# A helical minibinder against a Salipiger DUF968 protein

The starting design was a 64-residue minibinder that laid its first and third helices against a DUF968 domain-containing protein from Salipiger. All structures and binding effects described here were computed, not measured.

Target sequence: MTLARKTALRTKARIKPVSDKRRKHRASAEGQADMEYMRRVKTLSCCACGKHGQTDAHHCRDLPDFNERGLYTRLPGAGVKSGDRDTIPLCGGPHGCHSLFHEKRAEFHRLHGKDYGFIAPTRAALSSMEIDF

Starting design: SPLEFFIRVMQEALARPGLSPDQRRLIQETLAAVERAIAEGREERVPALQEDFIRRLKEIRRRQ

Predicted structure:
Amino acid sequence: MTLARKTALRTKARIKPVSDKRRKHRASAEGQADMEYMRRVKTLSCCACGKHGQTDAHHCRDLPDFNERGLYTRLPGAGVKSGDRDTIPLCGGPHGCHSLFHEKRAEFHRLHGKDYGFIAPTRAALSSMEIDF
Amino acid sequence: SPLEFFIRVMQEALARPGLSPDQRRLIQETLAAVERAIAEGREERVPALQEDFIRRLKEIRRRQ
Repeated sequence: MTLARKTALRTKARIKPVSDKRRKHRASAEGQADMEYMRRVKTLSCCACGKHGQTDAHHCRDLPDFNERGLYTRLPGAGVKSGDRDTIPLCGGPHGCHSLFHEKRAEFHRLHGKDYGFIAPTRAALSSMEIDF
Repeated sequence: SPLEFFIRVMQEALARPGLSPDQRRLIQETLAAVERAIAEGREERVPALQEDFIRRLKEIRRRQ
């Protein structure tokens, strides 16, 4: 049996490969959108201190139960619901706000509040840049 | 603060070339509503204004 005949038979078995390809394509498309979202977050100034320059896309760790509160961690009609869409721009480096959050979280909270408070403004900012997320 | 961050980035968006008239009007309306909420001592209303902005911006894009 030649490979061409198996290829023709696999056209019908494409339902399986199409299902797998569809799942793989969907994951790839979601992965690309999430990476693009975070890339754009890194172009914003630090949401905590305002420092300009390339920032880190910090995955928020203070997230409340969004479904019970429905406020700062999820936007209506946002589409993809992943931790990558819950990223905020924090300046990097050992003295930056990103390090402050991880190393001195209570101090970050005293100065800037919970990290999830910046999610909605970040999404709004990126939406204004005509980024489809 | 989240509020100062939002105001800063919305003002920067207004400076961007290529904004459509509908997009510009929406950004200006949103900033005015946020500034009014601040002036009235009602900053707790700002998150809802931000969510409304995103929804209305998506609606504008859908029509384009």

The binder sat mainly along the target helix running from Gly117 to Met129. On binder helix 1, Pro2, Phe5, Phe6 and Val9 covered this largely nonpolar surface, with Phe5 also reaching target Cys47 and Pro89, while Arg8 hydrogen-bonded to a target loop at Ser45 and Cys46. On helix 3, Pro47 met target Leu71, and Gln50, Phe53, Ile54, Leu57 and Arg61 followed the target from Pro121 to Glu130.

## The surface around target Pro121

The first design changed binder Phe6 to tryptophan (Phe6Trp), and the predicted effect was negative. Phenylalanine had rested on target Pro121 and Ala124, whereas tryptophan kept only Ala124. The larger ring may have been unable to settle against both residues.

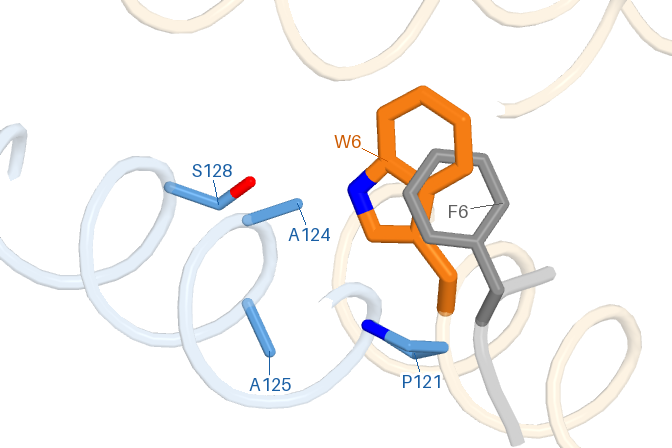
Phe6Trp near target Pro121, Ala124, Ala125 and Ser128, with the old side chain in gray, the new one in orange and target residues in blue. Here and below, any dashes link polar atoms that lie close in one sampled model; the text counts only contacts that most of the models share.

Phe6Tyr, at the same helix 1 position, also had a negative predicted effect, so the starting design stayed in place. Tyrosine retained target Pro121 and Ala124, leaving the result unexplained by contacts. One possibility is that its hydroxyl was poorly accommodated beside these nonpolar residues.

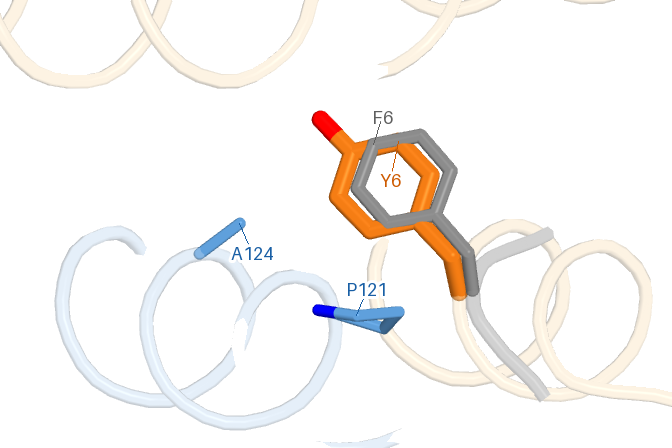
Phe6Tyr beside target Pro121 and Ala124.

With Pro47Lys in binder helix 3, the predicted effect was positive, and this became the best design so far. Proline had leaned on target Leu71, while lysine only grazed Tyr72 and Ala120. The gain may therefore have come from removing proline's backbone constraints, since no firm new contact appeared.

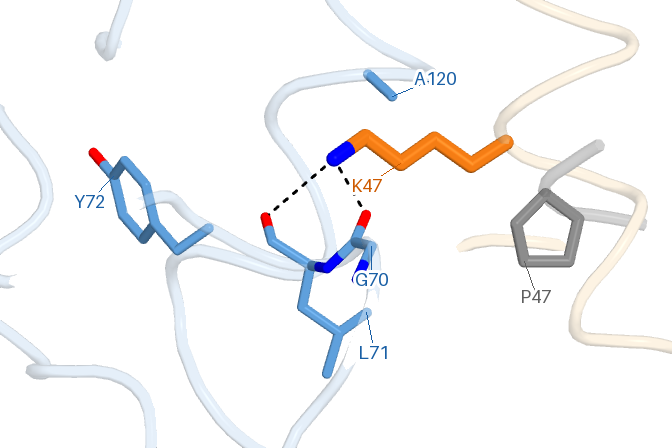
Pro47Lys with target Gly70, Leu71, Tyr72 and Ala120.

Adding Phe5Tyr in helix 1 gave a positive predicted effect, and it was carried forward with Lys47. The ring kept its contacts with target Cys47, Pro121 and Thr122 and now also met Phe118. Tyrosine plausibly filled the space between the target's loop and helix more completely.

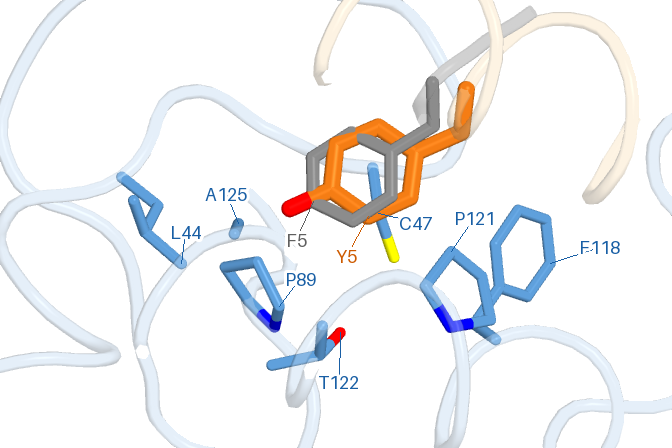
Phe5Tyr among target Cys47, Pro89, Phe118, Pro121 and Thr122.

## Along the target helix, from Gly117 to Ser128

Pro2Trp and Ala13Leu were made together in helix 1, with a strongly negative predicted effect. Tryptophan covered target Gly117 and Phe118 as proline had, and leucine pressed on target Ser128, which alanine had only brushed. Binder Arg61 gained target Ile131, but binder Tyr5 lost Thr122 and Arg8 lost its hydrogen bond to target Ser45. The added bulk may have shifted the helix, though neither change could be blamed alone. Both were dropped.

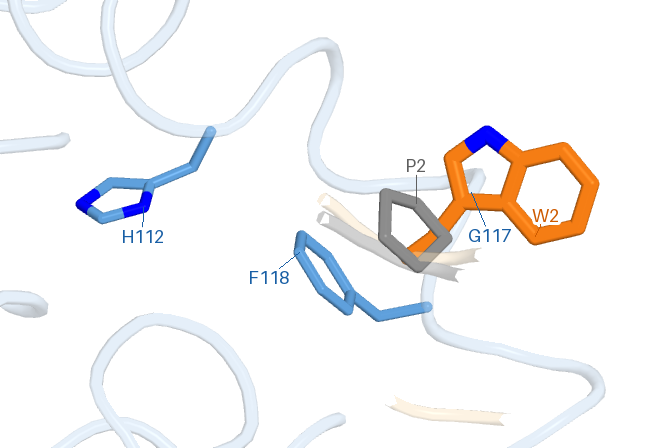
Pro2Trp next to target His112, Gly117 and Phe118.

For Ile27Tyr, in binder helix 2, the predicted effect was negative, and isoleucine stayed. It had made no consistent contact with the target, and tyrosine only skimmed Ser128 and Ile131, while binder Tyr5 lost target Thr122. The ring may have disturbed the binder's own packing for little return.

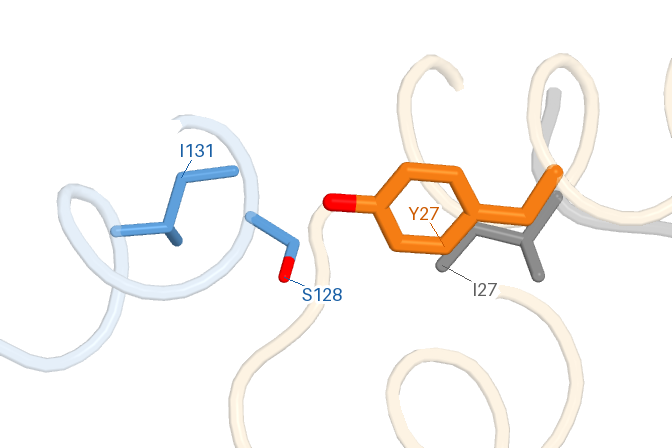
Ile27Tyr with target Ser128 and Ile131.

The next design combined Lys47Met and Gln50Ala in helix 3. Its predicted effect was strongly positive, and both changes joined Tyr5 in the best design so far. Lys47, which by then lay against target Leu71, gave way to a methionine on Ala120. Gln50 had touched target Ala120 and Pro121, and alanine kept just Ala120.

Elsewhere, binder Val46 reached target Pro121, Arg16 hydrogen-bonded to target Ser128 and Arg61 met target Ile131. Replacing two long polar side chains with nonpolar ones may have seated helix 3 more snugly, but their separate contributions were not tested. Binder Tyr5 and Arg8 again lost target Thr122 and Ser45, respectively, which suggests that those losses alone did not explain the earlier setbacks.

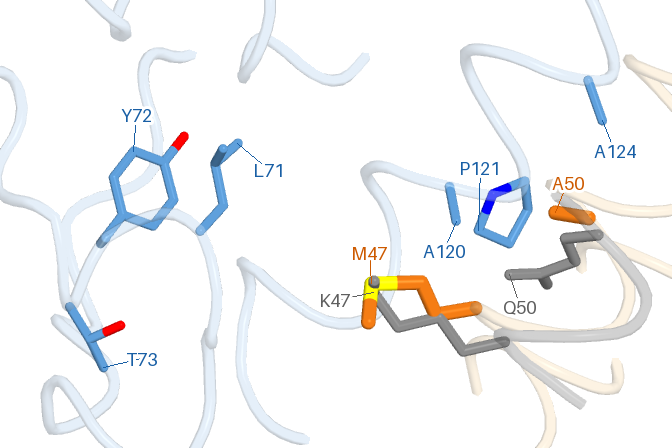
Lys47Met and Gln50Ala near target Leu71, Tyr72, Ala120, Pro121 and Ala124.

Back in helix 1, Phe6Asp had a strongly negative predicted effect and was discarded. Phenylalanine had covered target Pro121 and Ala124, but the aspartate design could not be placed on the target with confidence, so its contacts were unknown. A short, charged side chain would probably sacrifice that packing and be costly to bury.

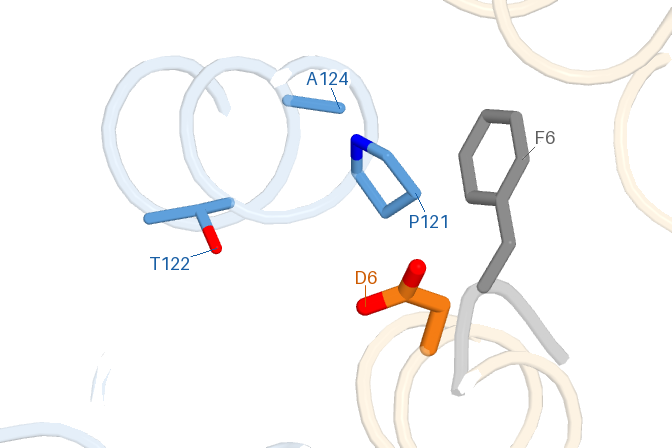
Phe6Asp laid onto the earlier design's pose, with target Pro121, Thr122 and Ala124.

## The ends of the target helix and the adjoining tail

Arg16Lys, in the binder loop after helix 1, was about neutral in predicted effect and was not kept. Arginine had hydrogen-bonded to the backbone and side chain of target Ser128 and lain against Ser128 and Met129. Lysine instead touched target Ile131 and formed a salt bridge with Asp132, apparently an even trade.

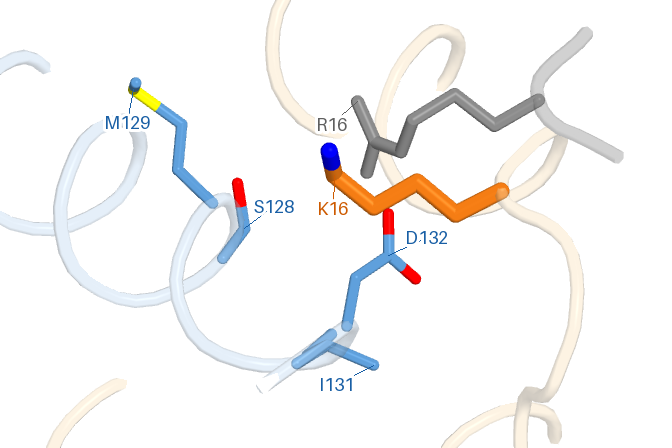
Arg16Lys beside target Ser128, Met129, Ile131 and Asp132.

Pairing Pro2Ser with Arg16Met made little predicted difference, and neither was adopted. At the start of helix 1, serine kept proline's contacts with target Gly117 and Phe118. Methionine still touched target Ser128 but gave up the hydrogen bonds and Met129, and binder Arg61 lost Ile131. Unless the changes offset each other, the hydrogen bonds from Arg16 seemed dispensable.

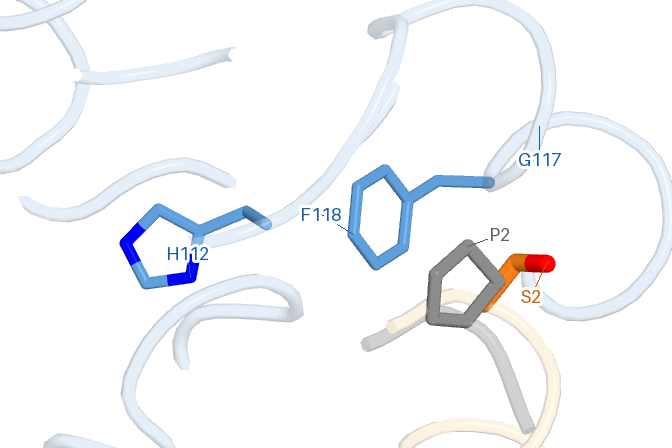
Pro2Ser with target His112, Gly117 and Phe118.

Near the end of helix 3, Arg61His had a roughly neutral predicted effect, so arginine remained. It had hydrogen-bonded to the backbone of target Ser127 and Glu130 and rested against Glu130 and Ile131. Histidine retained only Ile131, and binder Arg16 lost a hydrogen bond to target Ser128. Such bonds at the rim may add little because water competes for them.

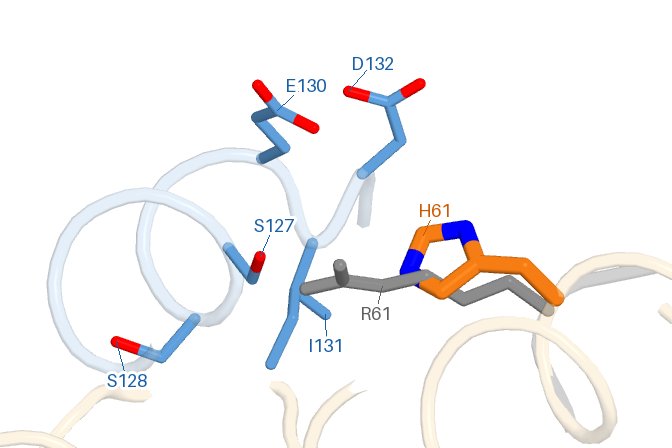
Arg61His near target Ser127, Ser128, Glu130, Ile131 and Asp132.

## The target's Ser45 loop and the neighboring helix face

The predicted effect of Arg8Leu in helix 1 was close to neutral, and the change was left behind. Arginine had hydrogen-bonded to the backbone of target Cys46 and Cys47, whereas leucine found no lasting partner on the target. Binder Arg61 also lost target Ile131. The bonds to this loop appeared to bring little net benefit.

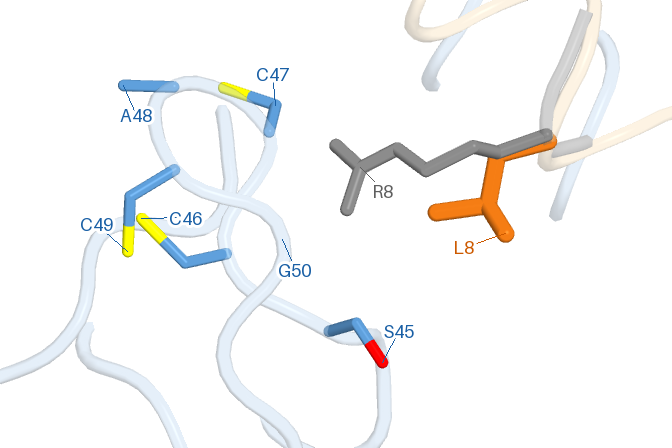
Arg8Leu alongside the target loop from Ser45 to Gly50.

Tyr5Val, one helical turn away, produced a negative predicted effect and was rejected. Valine touched the same target residues as tyrosine, namely Cys47, Phe118 and Pro121, but binder Met47 lost target Ala120 and Arg61 lost target Ile131. A small, branched side chain probably filled the site less well, and valine is also less suited to helices.

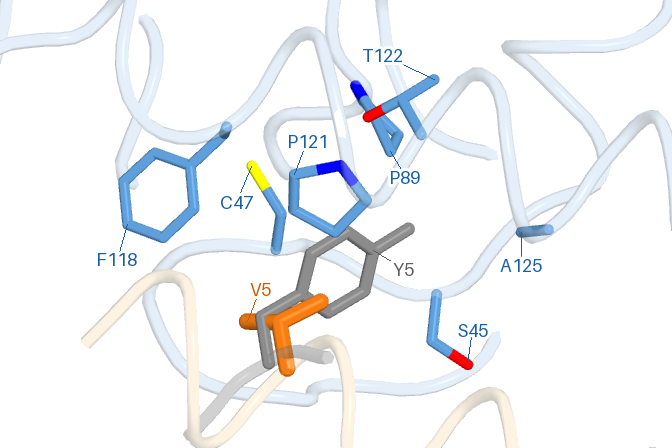
Tyr5Val among target Cys47, Pro89, Phe118, Pro121 and Thr122.

In helix 3, Phe53Met was negative in predicted effect, so phenylalanine was retained. The ring had spanned target Ala124 and Ser128, while methionine reached only Ala124. Binder Arg8 regained its hydrogen bond to target Ser45, and Arg61 lost target Ile131. A broad, rigid ring may cover these small target residues better than a flexible chain does.

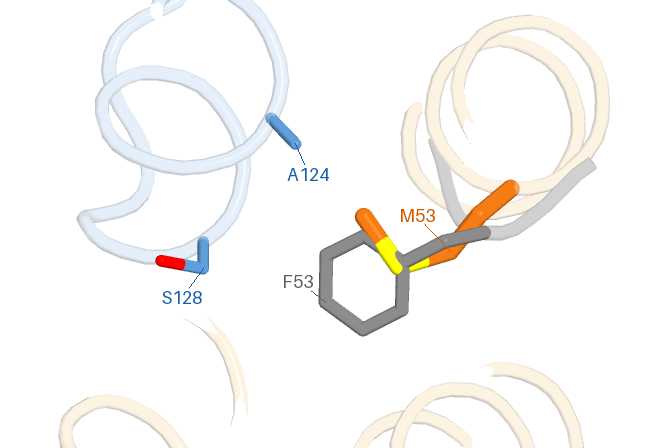
Phe53Met with target Ala124 and Ser128.

When Tyr5Arg was tried in helix 1, the predicted effect was negative, and tyrosine stayed. Arginine preserved the contacts with target Cys47, Phe118 and Pro121 and added hydrogen bonds to the Ser45 side chain and the backbone of Ser45 and Cys46. However, binder Arg8 lost its bond to target Cys46, and Arg16 lost one to target Ser128. The new bonds probably could not repay the cost of putting a charge where an aromatic ring had fitted.

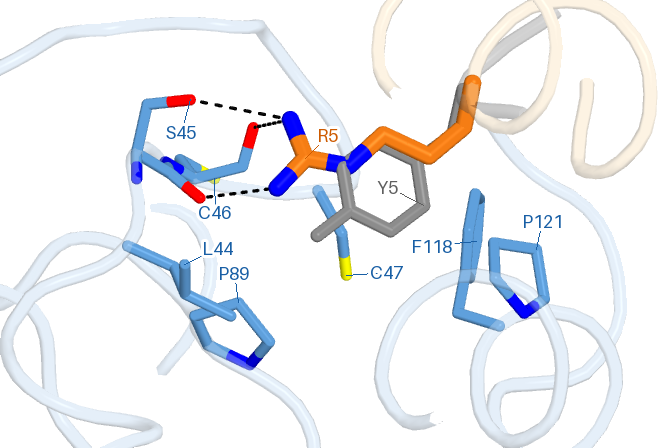
Tyr5Arg near target Ser45, Cys46, Cys47, Phe118 and Pro121.

Glu12Gln, further along helix 1, left predicted binding about the same and was not carried forward. Both side chains only brushed target Ser45, suggesting that the charge mattered little there. Binder Arg61 exchanged target Ile131 for Asp132, and Arg16 lost a hydrogen bond to target Ser128.

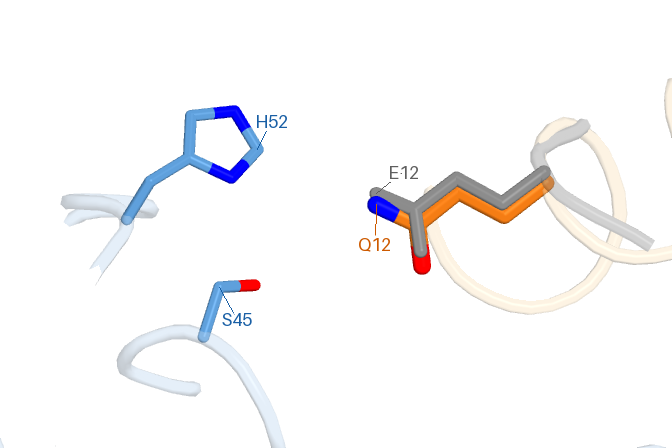
Glu12Gln with target Ser45 and His52.

## The interface as a whole

The best design overall carried Phe5Tyr, Pro47Met (by way of lysine) and Gln50Ala. Relative to the start, the predicted effect was strongly positive, and the interface was modelled with confidence.

Final design: SPLEYFIRVMQEALARPGLSPDQRRLIQETLAAVERAIAEGREERVMALAEDFIRRLKEIRRRQ

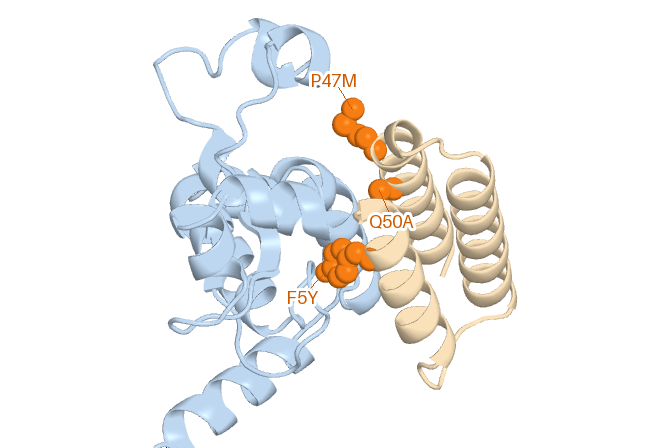
The whole final complex, with the target in pale blue, the binder in pale orange and side chains that differ from the start as orange spheres.

The predictions favored a binder that covered the target helix from Phe118 to Ser128 with well-fitted, mostly nonpolar side chains. Aromatic residues appeared to carry the interface: binder Tyr5 against target Cys47, Phe118 and Pro121, Phe6 against target Pro121 and Ala124, and Phe53 against target Ala124 and Ser128. On helix 3, the favored pairing was methionine at position 47 and a small alanine at 50, both against target Ala120. Binder Val9, Val46, Ile54 and Leu57 added nonpolar contacts but were never varied.

The polar binder positions 8, 12, 16 and 61 tolerated the replacements tried, even when hydrogen bonds disappeared. The predictions argued against putting a charge at position 5 or 6, removing the ring at 5 or 53, and enlarging the ring or adding a hydroxyl at 6. They also disfavored tyrosine at 27 and added bulk at 2 and 13 together.